Interviewer: The target is the ribosomal silencing factor RsfS from Actinomycetota, and the chain shown may be only one domain of it. Its sequence is: MLDTKEIVRIATYKAYEKKAENIIVLDLRNLLSITDYFVICEGKNERQVDYISDFIQEKLREKKEKPIGVEGKGKNGWILLDYGSVVIHVFTTEVRDYYQIERLWKDAPQIEWEENPKHKV
The binder is a nanobody, numbered sequentially along the chain rather than by an antibody scheme. The starting design is: QVQLQESGGGLVQAGGSLRLSCAASGYISNVLSTGWYRQAPGKEREFVAAILLESFPLYADSVKGRFTISRDNAKNTVYLQMNSLKPEDTAVYYCAAAILGDEVKDYWGQGTQVTVSS

Structure prediction before any mutation:
């Protein structure tokens, strides 16, 4: 079982590896929310959204992390991966631009994520 | 094409409860979210609660712990259970759905008045 920060690192790093854009992490711990973090990113089209989501899930499964729920598909322009303490949102650019889901928590701190964290070959 | 019908508004004393309903009809596909917004006199419309995709709930900080959003798929209806109501909750409550067709489009109900007296 990974701690929450490791789930965030894998989600962000693997999303970046698969060319997701505008990857952000919202810290919701001090806001009365149902989770600790949102990871939000986008793909350029429906197929990339499916691909990013599948890759994130594959890499988390390799670390024995299974989602509590998976909702949506690339054809919806939005996939939601619920890992409990971390919820991962993969959008197409169009759906993300419409929702701007991060504006619901304008006071949430954004956490800088690390591109290619601690590389162990 | 999609029509949303709100009901359940009314007058209630502070500390009381109301349940709002939003029934959807018409051709519905690719629903991204269904939820509730409210507008108090002289203020901008603000987010209250939503169900994202199939079941994931979101709440504005001001209502969290007091309001519960839920869905009855058999009735195509989304509910907002409002408990521990405060005068600050007084507003017109609107049901809204975002649906992806060729592009994302919003559908809004007509609104239902909720008034919380002190």
């Amino acid at each position: 079982m990974l701690d929450t920060k490791e789930i965030v690192r894998i989600a962000t790093y693997k999303a970046y590896e698969k060319k997701a854009e505008n990857i952000i992490v919202l810290d919701l711990r001090n806001l009365l929310s149902i989770t600790d973090y949102f990871v939000i990113c986008e793909g350029k089209n429906e197929r990339q959204v499916d691909y990013i989501s599948d890759f994130i899930q594959e890499k988390l499964r390799e670390k024995k992390e299974k989602p509590i729920g998976v909702e949506g598909k690339g054809k919806n322009g939005w996939i939601l991966l619920d890992y409990g303490s971390v919820v991962i949102h993969v959008f197409t650019t169009e759906v993300r631009d419409y929702y701007q889901i991060e504006r619901l928590w304008k006071d949430a701190p954004q956490i800088e994520w690390e591109e290619n964290p601690k590389h162990k070959v | 094409q999609v029509q949303l019908q709100e009901s359940g508004g009314g007058l209630v004393q502070a500390g009381g409860s109301l349940r709002l309903s939003c029934a959807a009809s018409g051709y519905i596909s690719n629903v991204l979210s269904t939820g509730w917004y409210r507008q108090a006199p002289g203020k901008e419309r603000e987010f209250v609660a939503a169900i994202l995709l199939e079941s994931f709930p979101l709440y504005a900080d001001s209502v969290k712990g007091r309001f519960t959003i839920s869905r009855d798929n058999a009735k195509n209806t989304v509910y907002l259970q409002m408990n521990s109501l405060k005068p600050e909750d007084t507003a017109v409550y609107y049901c809204a759905a975002a649906i992806l067709g060729d592009e994302v489009k919003d559908y809004w109900g007509q609104g239902t008045q909720v008034t919380v007296s002190s």
What is this target, and where does the nanobody sit on it?

Designer: RsfS is a bacterial protein that binds the large ribosomal subunit and keeps it from joining the small one. The site modelled here is mixed. Its greasy part includes Ile34, Phe38, Trp78, Leu80 and Val87, with Leu104 and Trp105 nearby. Tyr98 and Tyr99 offer both aromatic surface and hydroxyls, and the acids Glu46, Glu71 and Glu94 add negative charge.

In the starting design, the nanobody's CDR2 covers much of the greasy part, with Phe56 reaching Ile34, Phe38, Leu80, Asp82 and Val87. CDR1 and CDR3 work around Asn76, Tyr98 and Tyr99. All of these structures, and every gain or loss in binding we discuss, are computed; no experiment has confirmed them.

Interviewer: The starting design is the first incumbent. Trial 1 combines two CDR3 replacements, leucine 100 to arginine and aspartate 102 to proline. What do the old residues do?

Designer: Leu100 packs against the target's Asn76, while Asp102 has no steady contact. The double variant is a much poorer predicted binder, so the incumbent stays. The model finds no dependable placement for it, so there are no new contacts to interpret. Proline does stiffen a loop, which may matter here, but the pair can't be separated.

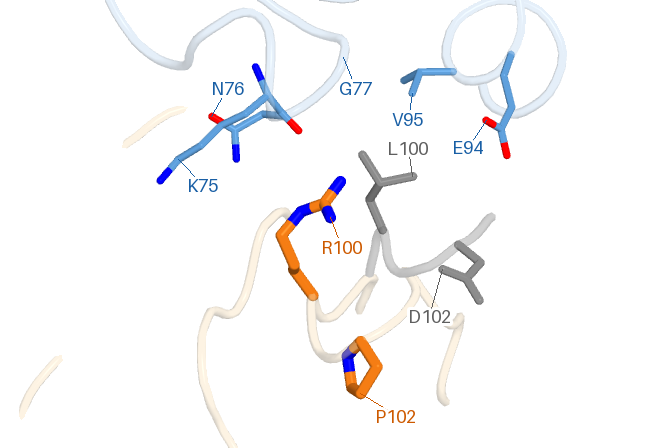
Leucine 100 to arginine and aspartate 102 to proline, laid onto the earlier design's pose, with old side chains gray, new ones orange and the target's Lys75, Asn76, Gly77, Glu94 and Val95 blue. Here and below, any dashes link polar atoms that lie close in one sampled model; the text follows the consensus of the predictions, so the two can differ.

Interviewer: Trial 2 replaces phenylalanine 56 with arginine in CDR2 and valine 104 with methionine in CDR3.

Designer: Phe56 is the side chain buried among Ile34, Phe38, Leu80, Asp82 and Val87, and Val104 rests on Tyr98. Together the replacements are predicted to be severely damaging, and the incumbent is unchanged. No reliable pose emerges. A likely reason is that arginine puts a charge where the target is mostly greasy, though methionine's share is unknown.

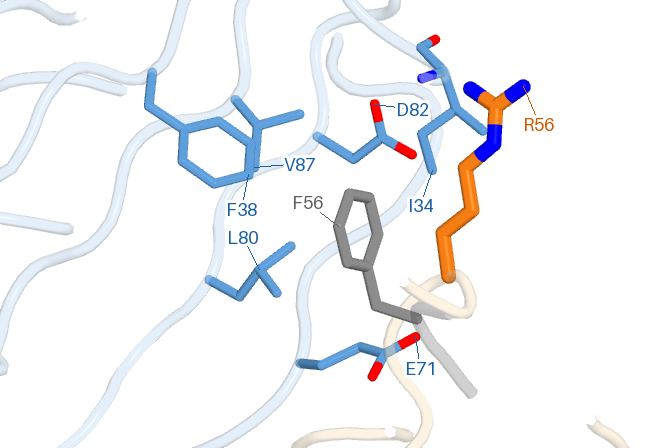
Phenylalanine 56 to arginine, laid onto the earlier design's pose, near the target's Ile34, Phe38, Glu71, Leu80, Asp82 and Val87.

Interviewer: Trial 3 makes leucine 100 to arginine alone, leaving Asp102 in place. The old contact is again Asn76?

Designer: Yes, Leu100 packs on Asn76. The single replacement comes out far behind in the prediction, and the incumbent holds. Again the modelled complex has no trustworthy arrangement. Arginine's charge could in principle suit the nearby Glu94, so the contacts don't explain the failure.

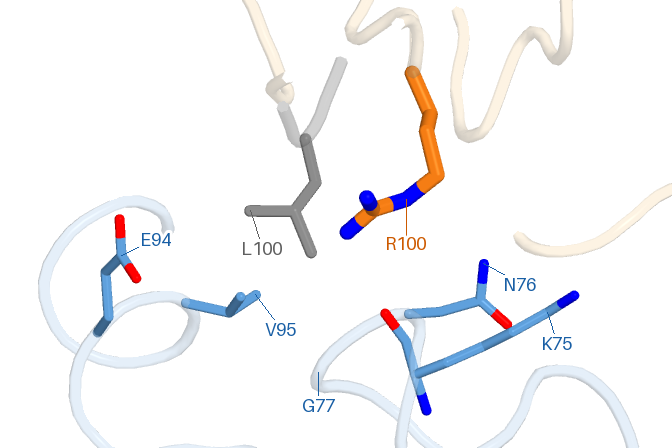
Leucine 100 to arginine, laid onto the earlier design's pose, near the target's Lys75, Asn76, Gly77, Glu94 and Val95.

Interviewer: Trial 4 moves to the end of CDR3, with aspartate 106 to threonine.

Designer: Asp106 hydrogen-bonds to the target's Tyr98 and packs on it. With threonine, predicted binding is stronger, and this variant becomes the incumbent. Thr106 keeps a side-chain hydrogen bond to Tyr98, and its backbone now makes another. Threonine does this without a charge, which may be part of the gain.

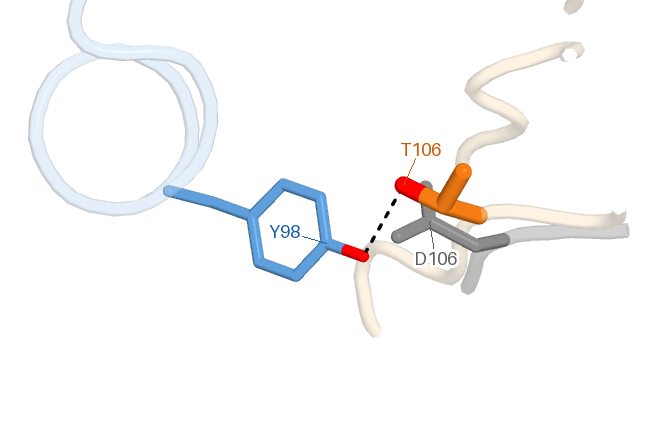
Aspartate 106 to threonine, near the target's Tyr98.

Interviewer: So Thr106 is carried forward. Trial 5 tests serine 55 to aspartate in CDR2.

Designer: Ser55 holds the target's Glu71 twice, through its backbone and through its side chain. The aspartate variant is predicted to bind more weakly, so Ser55 stays. The backbone bond survives, but the side-chain bond is gone and two negative charges now sit close together. That repulsion probably contributes. Leu52 also loses its contact with Tyr99.

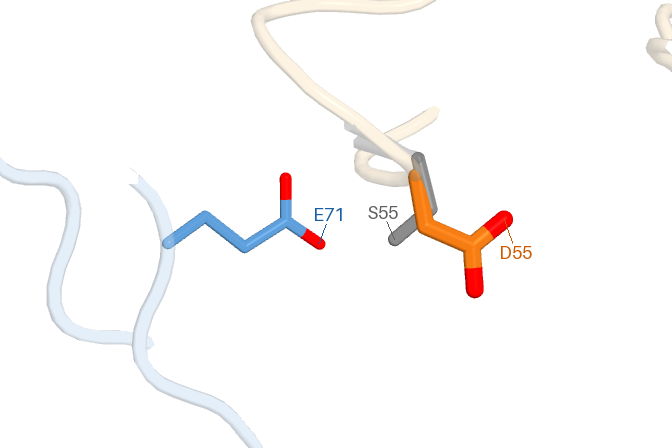
Serine 55 to aspartate, near the target's Glu71.

Interviewer: Trial 6 is lysine 105 to arginine, in CDR3.

Designer: Lys105 only grazes the target's Tyr98. The replacement is predicted to be tolerated, with binding about level, and the incumbent keeps its lysine. Arg105 touches Tyr98 just as lightly. One positive side chain replaces another at the edge of the interface, so little change is unsurprising.

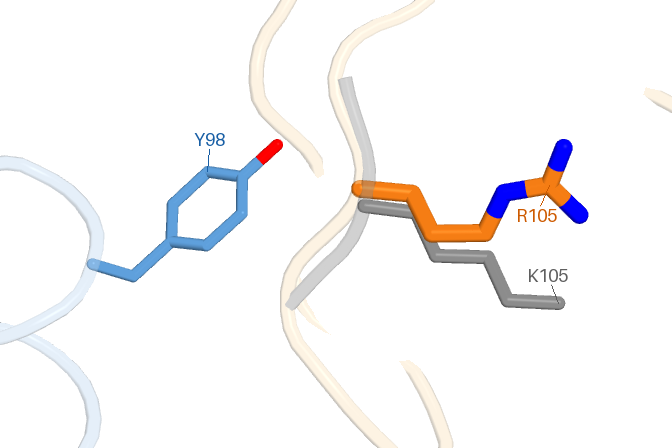
Lysine 105 to arginine, near the target's Tyr98.

Interviewer: Trial 7 enlarges a greasy side chain, leucine 58 to phenylalanine in CDR2.

Designer: Leu58 packs on the target's Trp105. Phenylalanine is a poorer predicted binder there, and leucine is retained. The surprise is that Phe58 reaches more of the target, touching Phe38 and Leu104 as well as Trp105. Leu52, however, loses Tyr99. The larger ring may disturb its neighbors, but the contacts don't settle it.

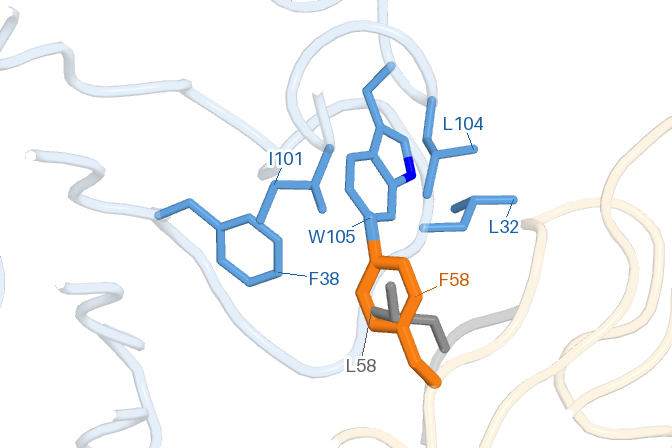
Leucine 58 to phenylalanine, near the target's Leu32, Phe38, Ile101, Leu104 and Trp105.

Interviewer: Trial 8 places two positive charges near Glu71: glutamate 54 to lysine and serine 55 to lysine.

Designer: Glu54 bonds to the target's Glu71 through its backbone, and Ser55 through both backbone and side chain. Despite the apparent charge match, the pair is predicted to be badly damaging, and the incumbent survives. The model can't place this variant with any confidence. Losing serine's small, neutral side chain may hurt, but neither lysine can be blamed separately.

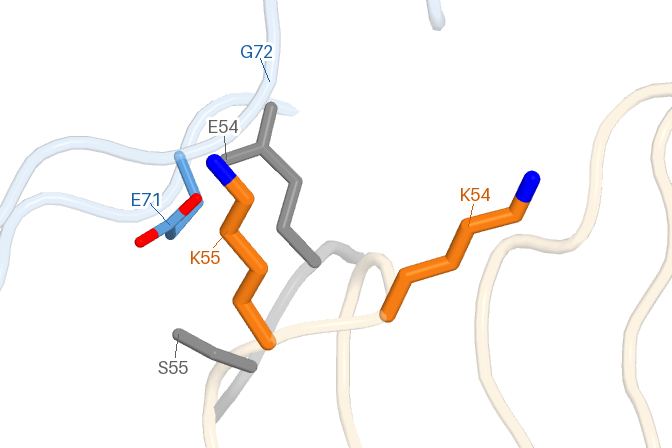
Serine 55 to lysine and glutamate 54 to lysine, near the target's Glu71 and Gly72.

Interviewer: In trial 9, both changes are in CDR3: leucine 100 to glutamine and valine 104 to arginine.

Designer: In the incumbent, Leu100 packs on the target's Asn76 and Val95, and Val104 on Val95 and Tyr98. Predicted binding is far weaker with both replaced, so neither is kept. No firm pose remains to show what the new side chains do. Giving up two greasy side chains beside Val95 at once may be costly, but this trial can't divide the loss.

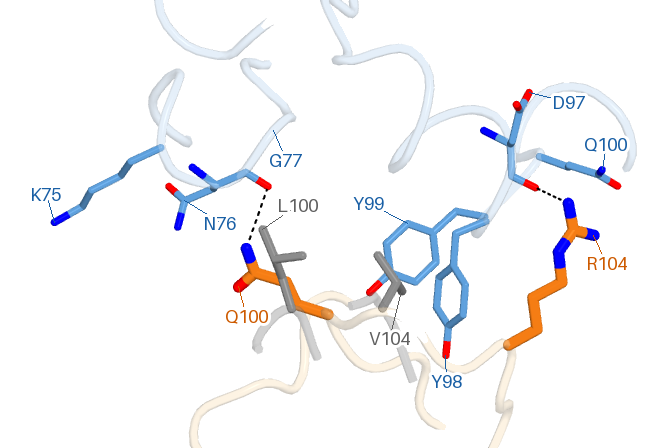
Leucine 100 to glutamine and valine 104 to arginine, near the target's Lys75, Asn76, Gly77, Asp97, Tyr98, Tyr99 and Gln100.

Interviewer: Trial 10 is proline 57 to lysine, in CDR2.

Designer: Pro57 has only a marginal contact with the target's Ile34. The prediction barely moves, and the incumbent keeps proline. Lys57 makes the same faint contact. A side chain with so little to do at the interface can probably change character at little cost.

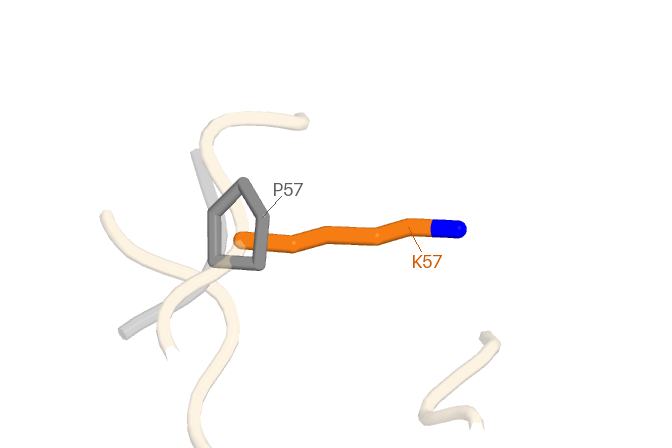
Proline 57 to lysine, with no target residue close enough to be drawn.

Interviewer: Trial 11 returns to position 58 with leucine to tryptophan, alongside valine 104 to asparagine.

Designer: Leu58 packs on Trp105, while Val104 packs on Val95 and Tyr98. The combination falls far behind in the prediction and is dropped. Its placement is too uncertain to read contacts from. Tryptophan is much bulkier than leucine, and asparagine swaps a greasy side chain for a polar one; either could plausibly hurt.

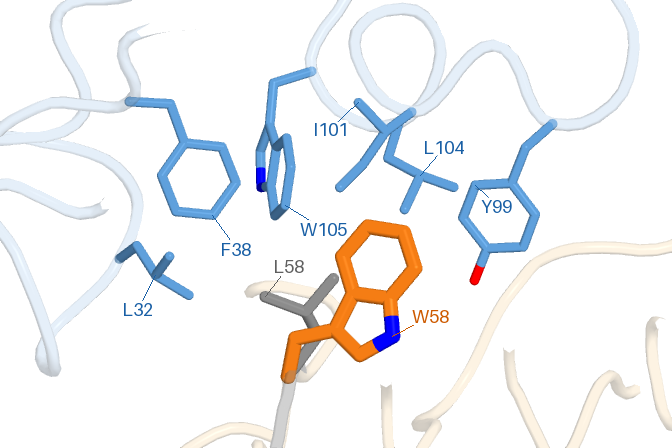
Leucine 58 to tryptophan, laid onto the earlier design's pose, near the target's Leu32, Phe38, Tyr99, Ile101, Leu104 and Trp105.

Interviewer: Trial 12 pairs serine 55 to arginine with valine 104 to tyrosine.

Designer: Ser55 makes its backbone and side-chain bonds to Glu71, and Val104 packs on Val95 and Tyr98. This pair is a much poorer predicted binder, leaving the incumbent as it was. No settled interface appears. Both new side chains are far larger than the old ones, so crowding is a reasonable suspicion, but no more than that.

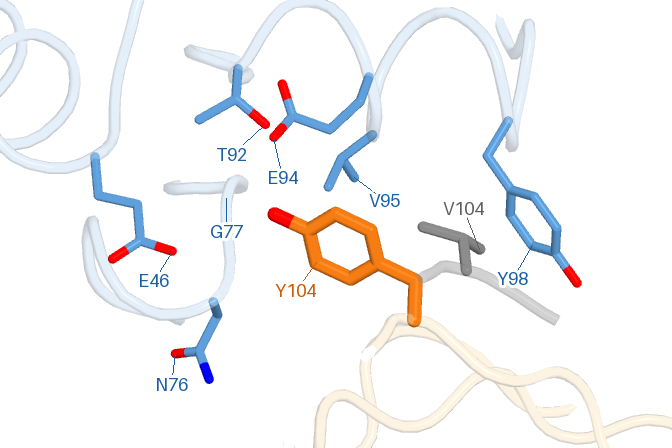
Valine 104 to tyrosine, near the target's Glu46, Asn76, Gly77, Thr92, Glu94, Val95 and Tyr98.

Interviewer: Trial 13 joins serine 33 to valine in CDR1 with glutamate 54 to arginine in CDR2.

Designer: Ser33 hydrogen-bonds to the target's Tyr99 and packs on it, and Glu54 uses its backbone to bond to Glu71. The two replacements are predicted to be strongly damaging, and both are discarded. The model offers no pose worth trusting. Valine's side chain cannot form serine's hydrogen bond, which may explain some of the loss; arginine's part is unresolved.

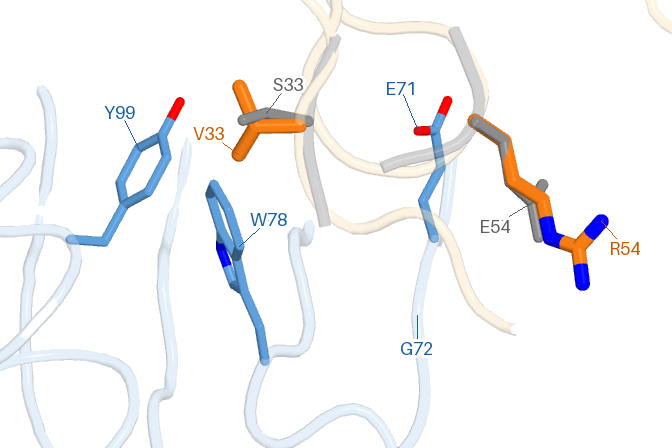
Glutamate 54 to arginine and serine 33 to valine, laid onto the earlier design's pose, near the target's Glu71, Gly72, Trp78 and Tyr99.

Interviewer: Trial 14 introduces two acids in CDR2, leucine 53 to glutamate and tyrosine 59 to glutamate.

Designer: Leu53 packs on Glu71, Gly72 and Trp78, whereas Tyr59 has just a glancing contact with Leu32. Predicted binding is far weaker, and the incumbent remains. Again there is no dependable complex to inspect. Glutamate at 53 would bring negative charge near Glu71, a likely problem, although the second acid clouds the verdict.

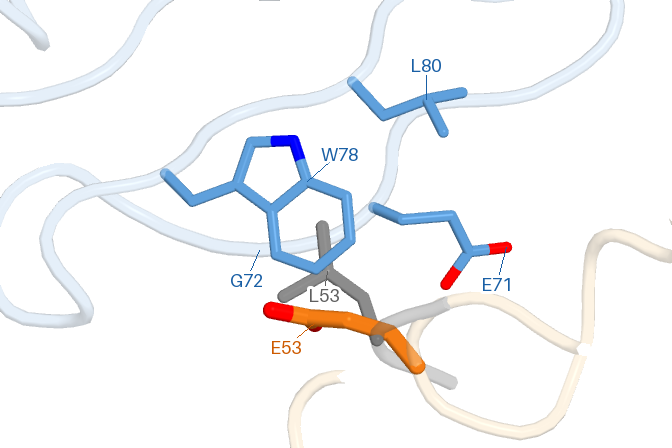
Leucine 53 to glutamate, near the target's Glu71, Gly72, Trp78 and Leu80.

Interviewer: Trial 15 makes leucine 100 to arginine once more, this time with Thr106 in the background.

Designer: Leu100 now packs on Asn76 and Val95. Here arginine comes out far ahead in the prediction, and it joins Thr106 in the new incumbent. Arg100 forms salt bridges with the target's Glu46 and Glu94, and its side chain hydrogen-bonds to the backbone of Lys75. It also keeps the packing on Asn76 and Val95. Pairing a positive charge with two acids is the likely source of the gain.

Interviewer: Then why does the same replacement fail in trial 3?

Designer: The only difference between the two backgrounds is residue 106, aspartate then and threonine now. The benefit therefore seems to depend on that neighbor, but the contacts don't show how.

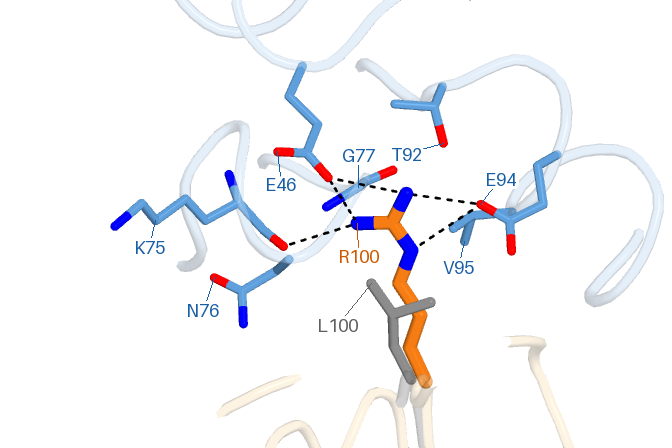
Leucine 100 to arginine, near the target's Glu46, Lys75, Asn76, Gly77, Thr92, Glu94 and Val95.

Interviewer: Trial 16 combines leucine 58 to isoleucine with glutamate 103 to lysine.

Designer: Leu58 packs on Trp105, and Glu103 lightly touches the target's Glu94. Together they are predicted to be advantageous, and both enter the incumbent. Ile58 still packs on Trp105, and Lys103 still only brushes Glu94. Replacing a negative charge with a positive one near that acid may help, but the trial doesn't separate the two changes.

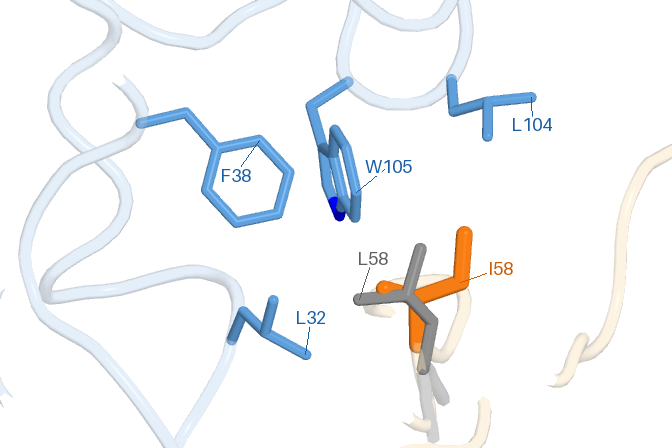
Leucine 58 to isoleucine, near the target's Leu32, Phe38, Leu104 and Trp105.

Interviewer: Trial 17 makes two conservative-looking CDR2 replacements, leucine 52 to isoleucine and tyrosine 59 to phenylalanine.

Designer: Leu52 packs on Trp78, Leu80 and Tyr99, and Tyr59 bonds to Trp105 through its backbone. The pair is predicted to bind much more weakly, so the incumbent stands. The model loses its confident placement. Isoleucine is as greasy as leucine but differently shaped, and phenylalanine lacks tyrosine's hydroxyl. The contacts don't say which change matters.

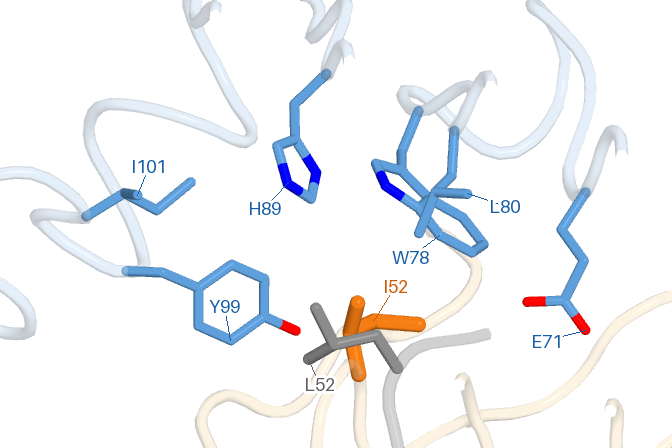
Leucine 52 to isoleucine, near the target's Glu71, Trp78, Leu80, His89, Tyr99 and Ile101.

Interviewer: Trial 18 tries the same kind of swap next door, leucine 53 to isoleucine by itself.

Designer: Leu53 packs on Glu71 and Trp78. Isoleucine is predicted to be tolerated, roughly matching the incumbent, which keeps leucine. Ile53 holds both contacts and also touches Gly72. The two side chains are similar in size and greasiness, which fits the even result.

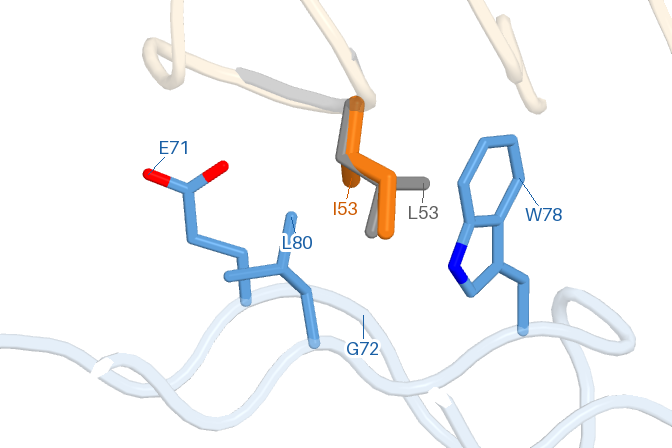
Leucine 53 to isoleucine, near the target's Glu71, Gly72, Trp78 and Leu80.

Interviewer: Trial 19 puts two starting residues back: arginine 100 to leucine and threonine 106 to aspartate.

Designer: Arg100 has its salt bridges to Glu46 and Glu94 and its bond to Lys75's backbone, while Thr106 bonds to Tyr98 through backbone and side chain. Reversing both makes a far poorer predicted binder, and the incumbent is kept. Leu100 still packs on Asn76 and Val95, but the charged contacts vanish. Asp106 keeps both bonds to Tyr98 and adds packing. The lost salt bridges are a plausible cause, though both positions change together.

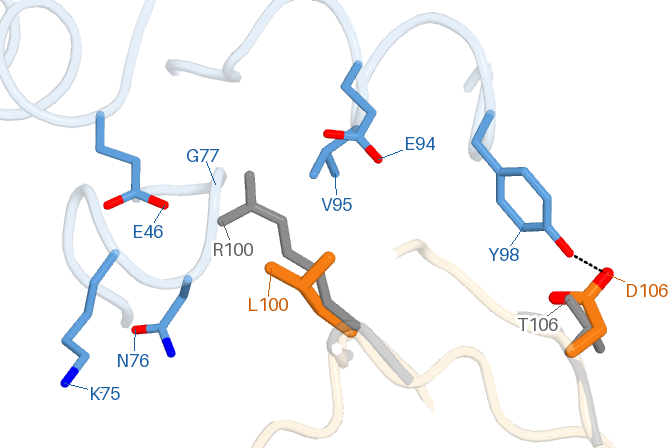
Arginine 100 to leucine and threonine 106 to aspartate, near the target's Glu46, Lys75, Asn76, Gly77, Glu94, Val95 and Tyr98.

Interviewer: Which design finishes as the best?

Designer: The one from trial 16, carrying Ile58, Arg100, Lys103 and Thr106. It is predicted to bind far more tightly than the starting design, and its modelled interface is confident. Its sequence is: QVQLQESGGGLVQAGGSLRLSCAASGYISNVLSTGWYRQAPGKEREFVAAILLESFPIYADSVKGRFTISRDNAKNTVYLQMNSLKPEDTAVYYCAAAIRGDKVKTYWGQGTQVTVSS

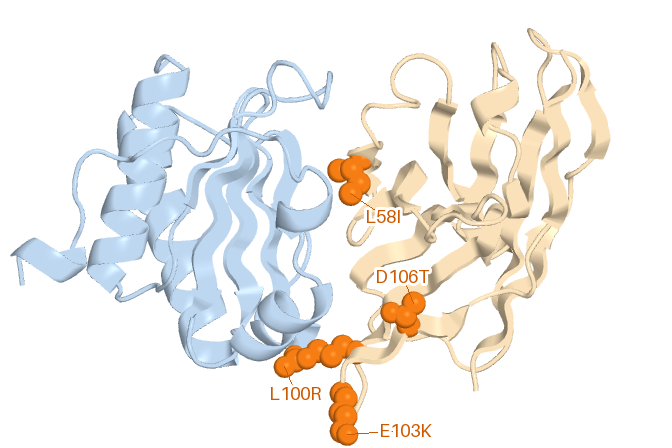
The whole final complex, with the target pale blue, the binder pale orange and the side chains that differ from the start as orange spheres.

Interviewer: What, then, does this target want from a binder?

Designer: The predictions favor a greasy CDR2 core, a compact hydrogen-bonding edge beside Glu71, and a positive charge in CDR3 facing Glu46 and Glu94. Arginine at 100 supplies that charge, but it pays off only with threonine at 106, where the side chain also bonds to Tyr98.

At 55, small, neutral serine looks best: aspartate alone weakens predicted binding, and lysine and arginine fail in pairs. At 58, a modest aliphatic side chain suits Trp105. Phenylalanine alone does worse, tryptophan fails in a pair, and isoleucine appears in a successful one. Position 53 accepts leucine or isoleucine, while glutamate is a poor bet near Glu71.

Phe56, Val104, Ser33 and Leu52 are worth keeping for their contacts, but their replacements are tested only in pairs, so the evidence is less direct. Positions 57 and 105 touch the target lightly and tolerate the changes tried. The main things to avoid are extra negative charge near Glu71, charge in the greasy pocket around Phe56, and judging a replacement without regard to its neighbors.